# Substitutions in a nanobody designed against Loki profilin-2

Target, Loki profilin-2 from Lokiarchaeum sp.: MSEKIEGIIDDLLNVEENADAIAIIGKDGQIVTQTENWNVSNDLEIINELLNEKLALGEKGITSLSIQGIKYMIVENTEERKIGTNITGKGHVLICPIPIGGPGALIAYVNPRAGPRDLLFNVQEYAKKLINLI

Starting nanobody, numbered sequentially rather than by an antibody scheme: EVQLVESGGGVVQPGGSLRLSCAASGFTFSEYDMSWVRQAPGKGPEWVSWINYDGKFKFYADSVKGRFTISRDNSKNTLYLQMNSLRPEDTALYYCARDFGVVEGELGPYSSQGTLVTVSS

This is the structural model for those sequences.
């Protein structure tokens, strides 16, 4: 089980050069795995609040989160994806709920040289590969 | 090729108003978030404002909140910044940019060439 998940993560990191780190959140809101260069364990409370909030049409919801001390302004917040960016150019986070609407997720750190939406299609496609594994 | 061409800069007295425009071409404007970034003399670039691709969400730096309004017209591929109650510290080159426009403390690769706004008596 975790070998399949790690294989999917490795493949994503190989095909997306600007995806520098990955974390996988399971249906129970716990870390399934994360890449060695990133540790989201101290940020699980805000991550789970973001994944589990229910928003009426037009509501903003949570507007920022911090991961490892870097603050990200939430610039998109839907059931399909949540995107945060650091306004001083320290990168982006792309959160793809698994299934759509959560409670699990694939979370990617996006290199600041890419735009916040540049990797979106591929990261979402890889998140779909995890739906029956987490 | 991404092209962003801004206009509307000039000299204005404190308390005055200006409206900046930014014409976009070479990409699908309605699919991208946009920003205004400014650079005062002797300083690094400072993010000013951001608007998402469909205009539903807007953010502002604390220094301009309540005085500046960002907007976009996707049918005209144009981004705007309405600047009211201008102060001398708003004097800067103003750039429009795709996405947030600041990468590692520098102006990003998808930015305009800048229009000068001078606020002085």
């Amino acid at each position: 089980m975790s070998e399949k998940i790690e294989g999917i993560i490795d493949d994503l990191l190989n095909v997306e050069e600007n995806a520098d780190a990955i974390a996988i959140i399971g249906k129970d809101g716990q870390i399934v795995t994360q890449t060695e260069n990133w540790n989201v364990s101290n940020d699980l409370e805000i991550i789970n609040e973001l994944l589990n909030e229910k928003l009426a049409l037009g509501e903003k919801g949570i507007t920022s989160l911090s991961i490892q001390g870097i603050k990200y302004m939430i610039v998109e917040n839907t059931e399909e994806r949540k995107i945060g960016t650091n306004i001083t150019g320290k990168g982006h986070v792309l959160i793809c709920p698994i299934p759509i609407g959560g409670p699990g997720a694939l979370i990617a750190y996006v290199n600041p040289r890419a735009g916040p939406r540049d990797l979106l299609f591929n990261v979402q496609e890889y998140a779909k590969k995890l739906i029956n594994l987490i | 090729e991404v092209q962003l061409v801004e206009s509307g800069g000039g000299v204005v007295q404190p308390g005055g108003s200006l409206r900046l425009s930014c014409a976009a071409s070479g990409f699908t404007f309605s699919e991208y978030d946009m920003s205004w970034v400014r650079q005062a003399p002797g300083k690094g670039p400072e993010w000013v404002s951001w608007i998402n691709y469909d205009g539903k969400f807007k953010f502002y730096a604390d220094s301009v909140k309540g005085r500046f309004t960002i907007s976009r017209d996707n049918s005209k591929n144009t981004l705007y910044l309405q600047m009211n109650s201008l102060r001398p510290e708003d004097t800067a080159l103003y750039y429009c940019a795709r996405d947030f426009g600041v990468v590692e403390g520098e102006l990003g690769p998808y930015s305009s060439q800048g229009t000068l706004v001078t606020v002085s008596s």

All structures and outcomes here were computed, and none was confirmed by experiment.

1. The first variant was N52Y+F59M+V103E. In the starting binder, N52 had no steady partner, F59 rested on target M73, and V103 on target P112. The model said these substitutions weakened the interface, so the starting design remained the current lead. No reliable pose emerged to show which change was responsible.

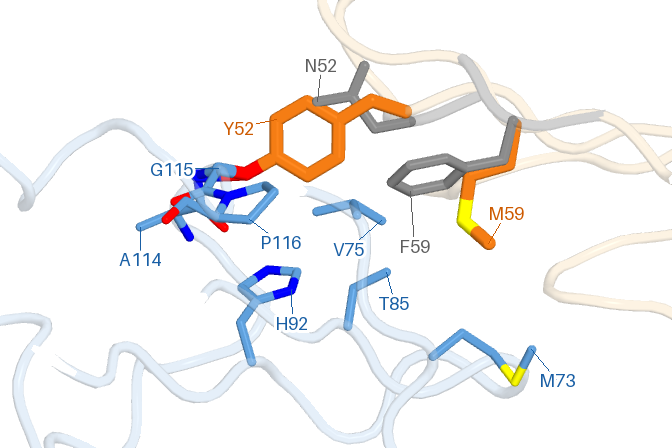
N52Y and F59M near target M73 and V75, with the old binder laid onto the new pose (old side chains gray, new ones orange, target residues blue). Each close-up shows one of several predicted models, with close polar atoms joined by dashes; the text counts only contacts that most of the models share.

2. D33E+W50I+F100Y changed an aspartate paired with target R117, a tryptophan against target V75, and a phenylalanine against target V75, T85 and I87. Compared with the current lead, it was predicted to be better and was carried forward. E33 kept the salt bridge and also lay against V75 and R117, I50 grazed T85, and Y100 met target H92. Binder N52 gained a hydrogen bond to the V75 backbone, while binder E104 lost its backbone bond to target G89. The longer acid and smaller residue 50 may have improved the fit around V75, but no substitution was isolated.

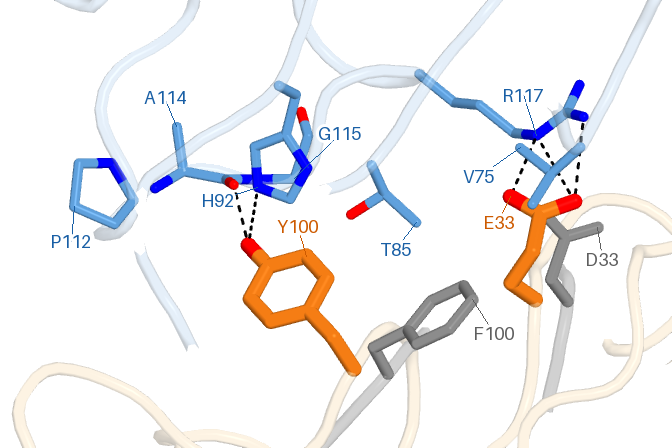
F100Y and D33E with target V75, H92 and R117.

3. V103I enlarged a valine that touched target P112 and R113. Following this substitution, the target was expected to be bound about as well as before, and valine stayed. I103 contacted only P112, so the extra carbon apparently offered little.

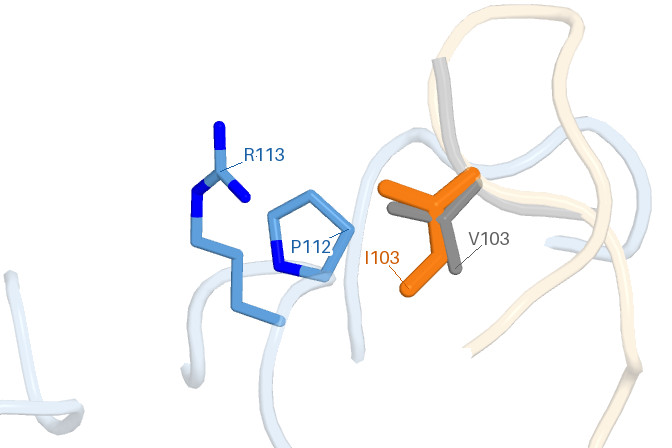
V103I beside target P112 and R113.

4. In Y53S+F57L+V103L, the outgoing tyrosine had touched target E76 and R117, the phenylalanine target K60, and the valine target P112 and R113. Our model suggested that the combination greatly hindered recognition, and it was dropped. The binder could not be placed with confidence. Removing both aromatic rings may have cost too much contact surface.

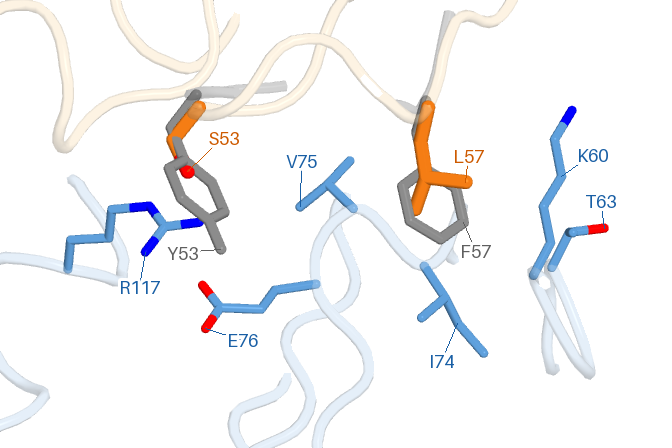
F57L and Y53S near target K60, E76 and R117.

5. Y53Q+F57K put flexible polar side chains in place of the same rings, which lay against target E76, R117 and K60. This variant was a far weaker predicted binder than the current lead. Again there was no dependable pose. Since binder V103 was unchanged, replacing the rings was enough for a large loss.

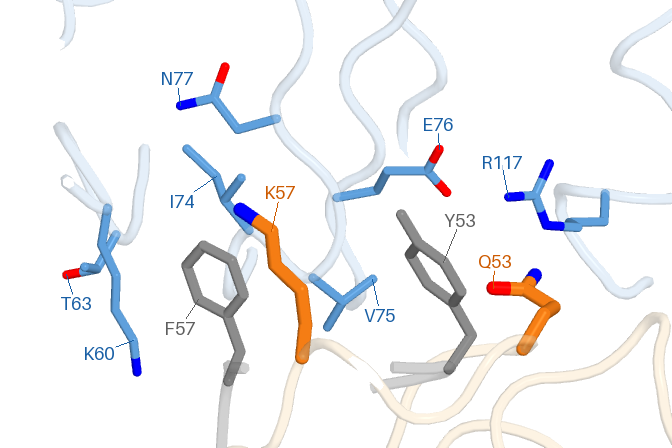
Y53Q and F57K near target K60, E76 and R117.

6. N52V+Y53D+F59W altered the asparagine bonded to the backbone of target V75, the tyrosine on target E76 and R117, and the phenylalanine on target M73. According to the model, the interface weakened severely, and the lead stood. Valine cannot form a side-chain hydrogen bond, which may have contributed, but no trustworthy pose was available to check.

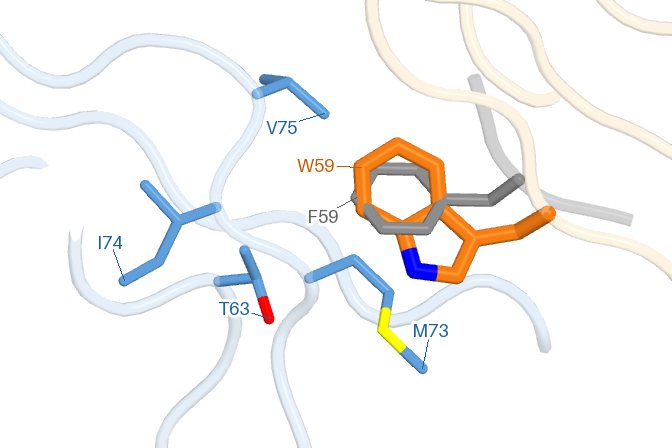
F59W beside target M73 and I74.

7. V102Y replaced a valine that only brushed target G89. Against the current lead, the prediction was roughly equivalent, and the change was not kept. Y102 reached target T88, and binder E106 took over from binder E104 in a salt bridge with target R113. Contacts seemed to have been traded without net benefit.

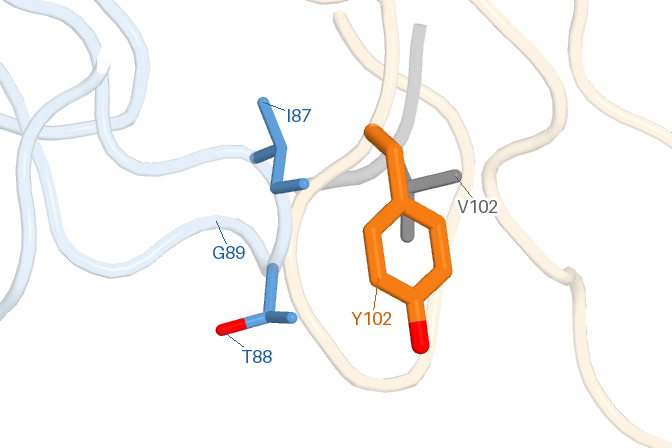
V102Y beside target I87, T88 and G89.

8. Y53D+F57Y+Y100F changed the rings touching target E76 and R117, target K60, and target H92, respectively. With these substitutions, the target was expected to be bound less well than by the current lead. D53 formed a salt bridge with R117 but sat near the like-charged E76. Y57 bonded to the K60 backbone, and F100 spread along target T85 to G89. Charge repulsion may have outweighed these added contacts, though the effects could not be separated.

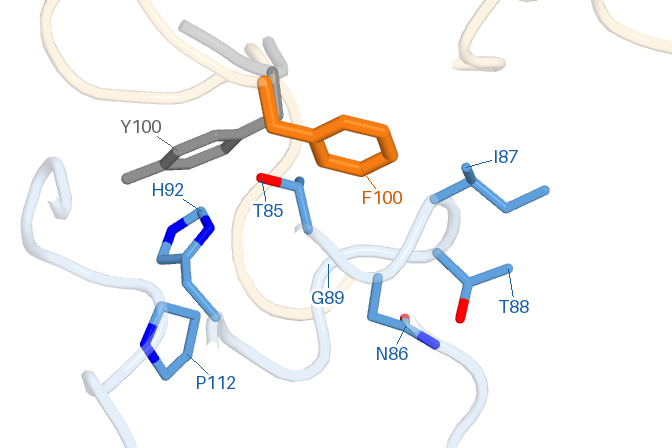
Y100F with target T85 to G89 and H92.

9. F57R exchanged the ring on target K60 for arginine. Our model suggested that recognition was essentially unaffected, and phenylalanine was retained. R57 lay against target K60 and V75 and hydrogen-bonded to the backbones of target K60 and I74. Those bonds plausibly made up for the missing ring.

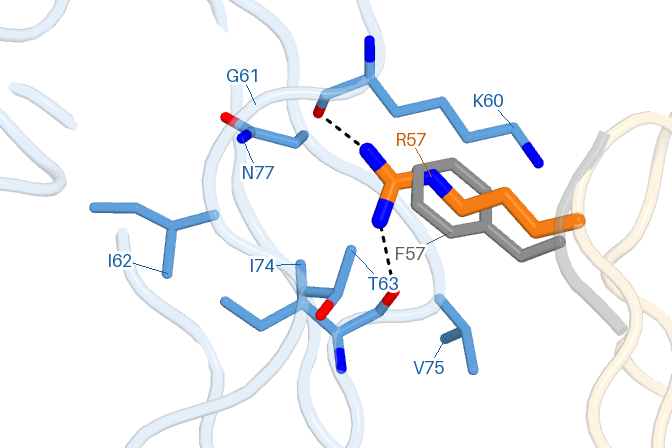
F57R among target K60, I74 and V75.

10. F59V+Y100T shrank the residues contacting target M73 and H92, respectively. The variant was about level with the current lead in predicted binding and was not adopted. V59 still reached M73, and T100 touched target T85. Binder N52 lost its hold on target V75 while binder I50 gained contact there, possibly in compensation.

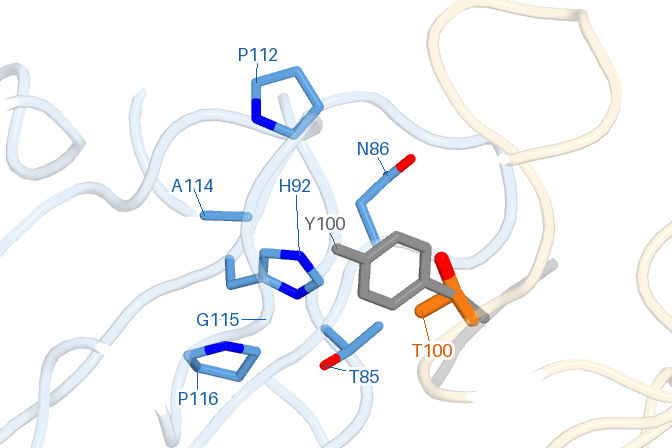
Y100T near target T85 and H92.

11. F57K+Y100F replaced the phenylalanine on target K60 and the tyrosine on target H92. The model indicated a weaker interface, so the lead was unchanged. K57 only skimmed target I74, V75 and N77, while F100 met target T85, N86 and I87. Binder N52 lost its bond to V75. Lysine did not reproduce the backbone bonds of arginine, which may have mattered, although F100 could have shared the blame.

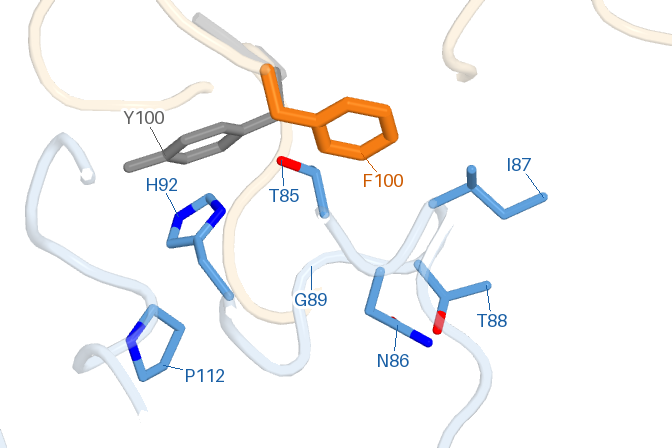
Y100F beside target T85, N86 and I87.

12. E33F put an aromatic ring in place of the glutamate that touched target V75 and formed a salt bridge with target R117. Relative to the current lead, the computed result was worse. No convincing pose was found, but loss of the charge pair was a reasonable explanation.

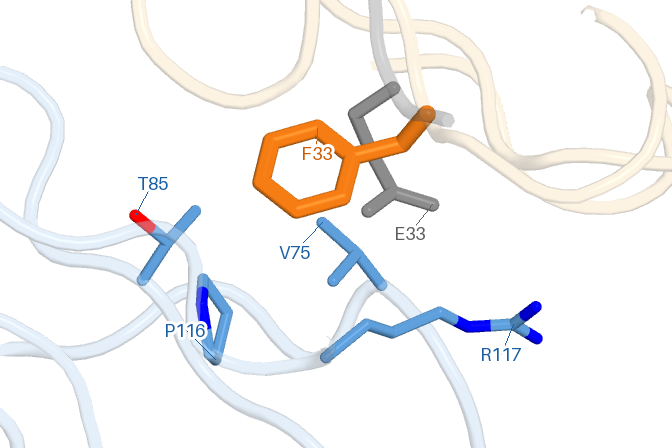
E33F near target V75 and R117.

13. Y100H introduced a smaller ring where tyrosine met target H92. After this substitution, the target was predicted to be bound better, and the variant became the current lead. H100 touched both T85 and H92 of the target, binder D99 reached target G115, and binder E104 recovered its backbone bond to target G89. The compact ring may have let the binder loop settle more closely.

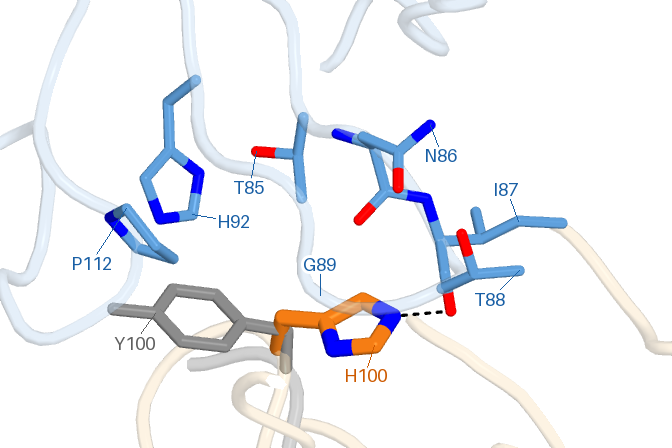
Y100H with target T85, G89 and H92.

14. F57L+H100F+V103L changed the residues lying on target K60 and V75, target T85 and H92, and target P112 and R113, respectively. Our model suggested poorer recognition, and the variant was set aside. Both leucines kept the earlier partners, but F100 left H92 and lay along target T85, I87, T88 and G89. Binder E104 lost its backbone bond to G89, perhaps because the loop had shifted; no single substitution could be blamed.

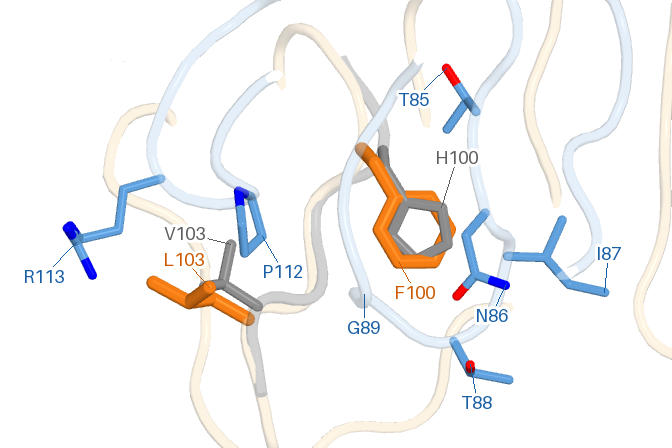
H100F and V103L near target I87, G89, P112 and R113.

15. V103I was tried in the new background, where valine still touched target P112 and R113. The variant was much the same as the current lead in modelled binding and was not carried forward. I103 kept both partners while other contacts came and went, again suggesting no benefit from added bulk.

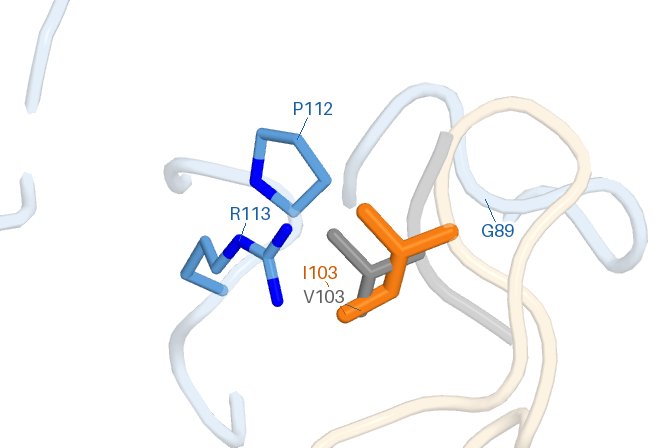
V103I with target G89, P112 and R113.

16. K56E+H100I replaced a lysine that bonded to the backbone of target E59 and leaned on target K60, along with the histidine on target T85 and H92. The model said the interface strengthened, making this the current lead. E56 hydrogen-bonded through its backbone to K60, I100 rested on target I87, and binder W47 gained contact with target M73. Reversing the charge beside K60 could have helped, as could pairing the hydrophobic isoleucines; neither substitution was tested alone.

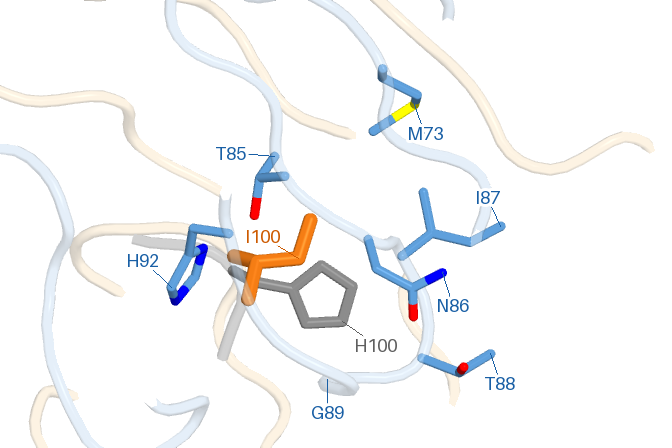
H100I near target T85, I87 and H92.

17. E31D shortened a residue whose backbone hydrogen-bonded to target R117. Set against the current lead, the prediction was about equal, and glutamate stayed. D31 made only glancing contact with R117, while binder V102 gained contact with target G89. The original bond appeared dispensable.

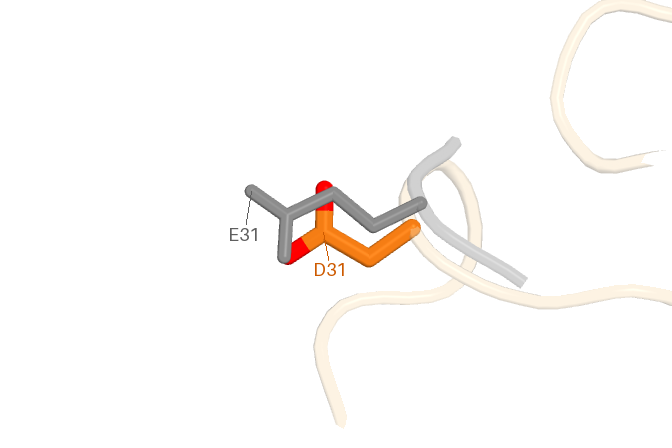
E31D, with no target residue close enough to be drawn.

18. E33Y placed tyrosine where glutamate touched target V75 and paired with target R117. Following this change, the target was expected to be bound worse than by the current lead. Y33 touched both residues and hydrogen-bonded to target E76 and the V75 backbone. However, the salt bridge was gone, binder N52 lost its V75 bond, and binder Y32 lost target R117 and D118. The new bonds apparently did not repay these losses.

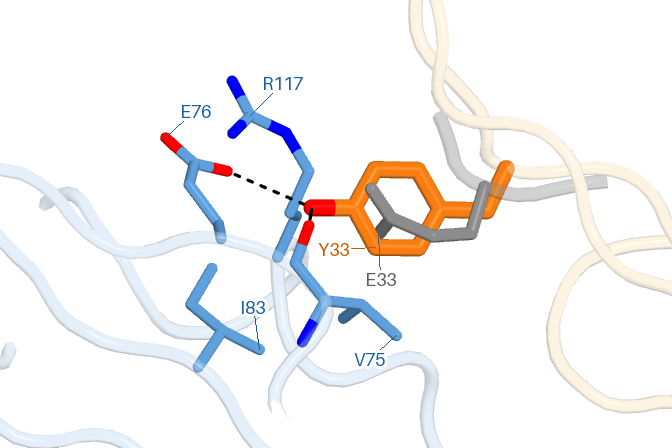
E33Y with target V75, E76 and R117.

19. E33Q swapped the same glutamate, the partner of target V75 and R117, for a neutral amide of similar size. This variant was a far weaker predicted binder than the current lead. Q33 bonded to target T85 instead, binder Y32 lost target R117 and D118, and binder W47 lost target M73. Because shape hardly changed, the result pointed to the importance of the negative charge.

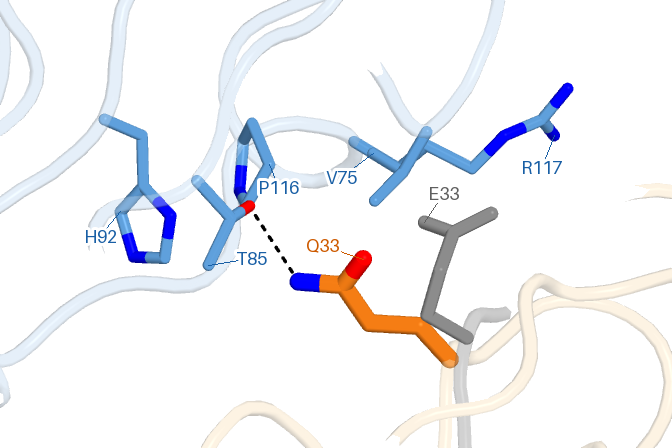
E33Q with target V75, T85 and R117.

The best design overall was variant 16, which carried D33E+W50I+K56E+F100I relative to the start. It was predicted to be far better than the starting nanobody, and its interface was modelled with confidence.

Final sequence: EVQLVESGGGVVQPGGSLRLSCAASGFTFSEYEMSWVRQAPGKGPEWVSIINYDGEFKFYADSVKGRFTISRDNSKNTLYLQMNSLRPEDTALYYCARDIGVVEGELGPYSSQGTLVTVSS

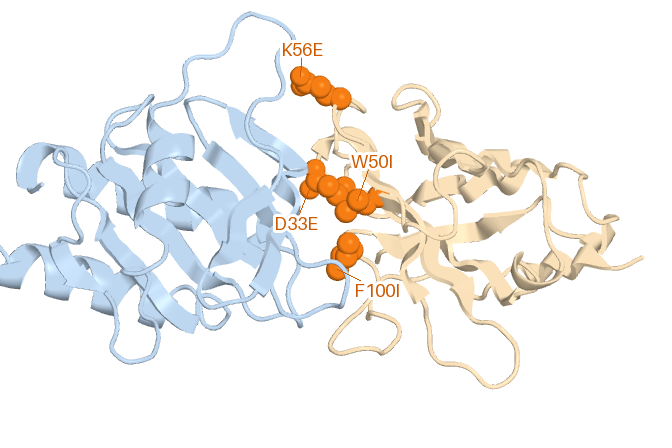
The final complex, with the target pale blue, the binder pale orange and side chains that differ from the start as orange spheres.

The predictions favored, most clearly, an acid at binder position 33 facing target R117. Glutamate served there, supported by binder Y32 and Y53 against R117 and by a salt bridge from binder R98 to target D118. Along the target strand from M73 to V75, the favored design used binder W47, F57 and F59 for packing and N52 for a hydrogen bond to the backbone. Arginine was tolerated at 57, as was valine at 59 alongside Y100T.

At binder position 100, the predictions preferred histidine to tyrosine, and then isoleucine against target I87 when accompanied by E56 near target K60. Valine sufficed at binder positions 102 and 103, next to the backbone bond between binder E104 and target G89.

The predictions argued against neutral or aromatic residues at binder position 33. Replacing binder Y53 or returning to F100 also always fared worse, although only in combination with other substitutions. Extra contacts alone were no guarantee of better predicted binding.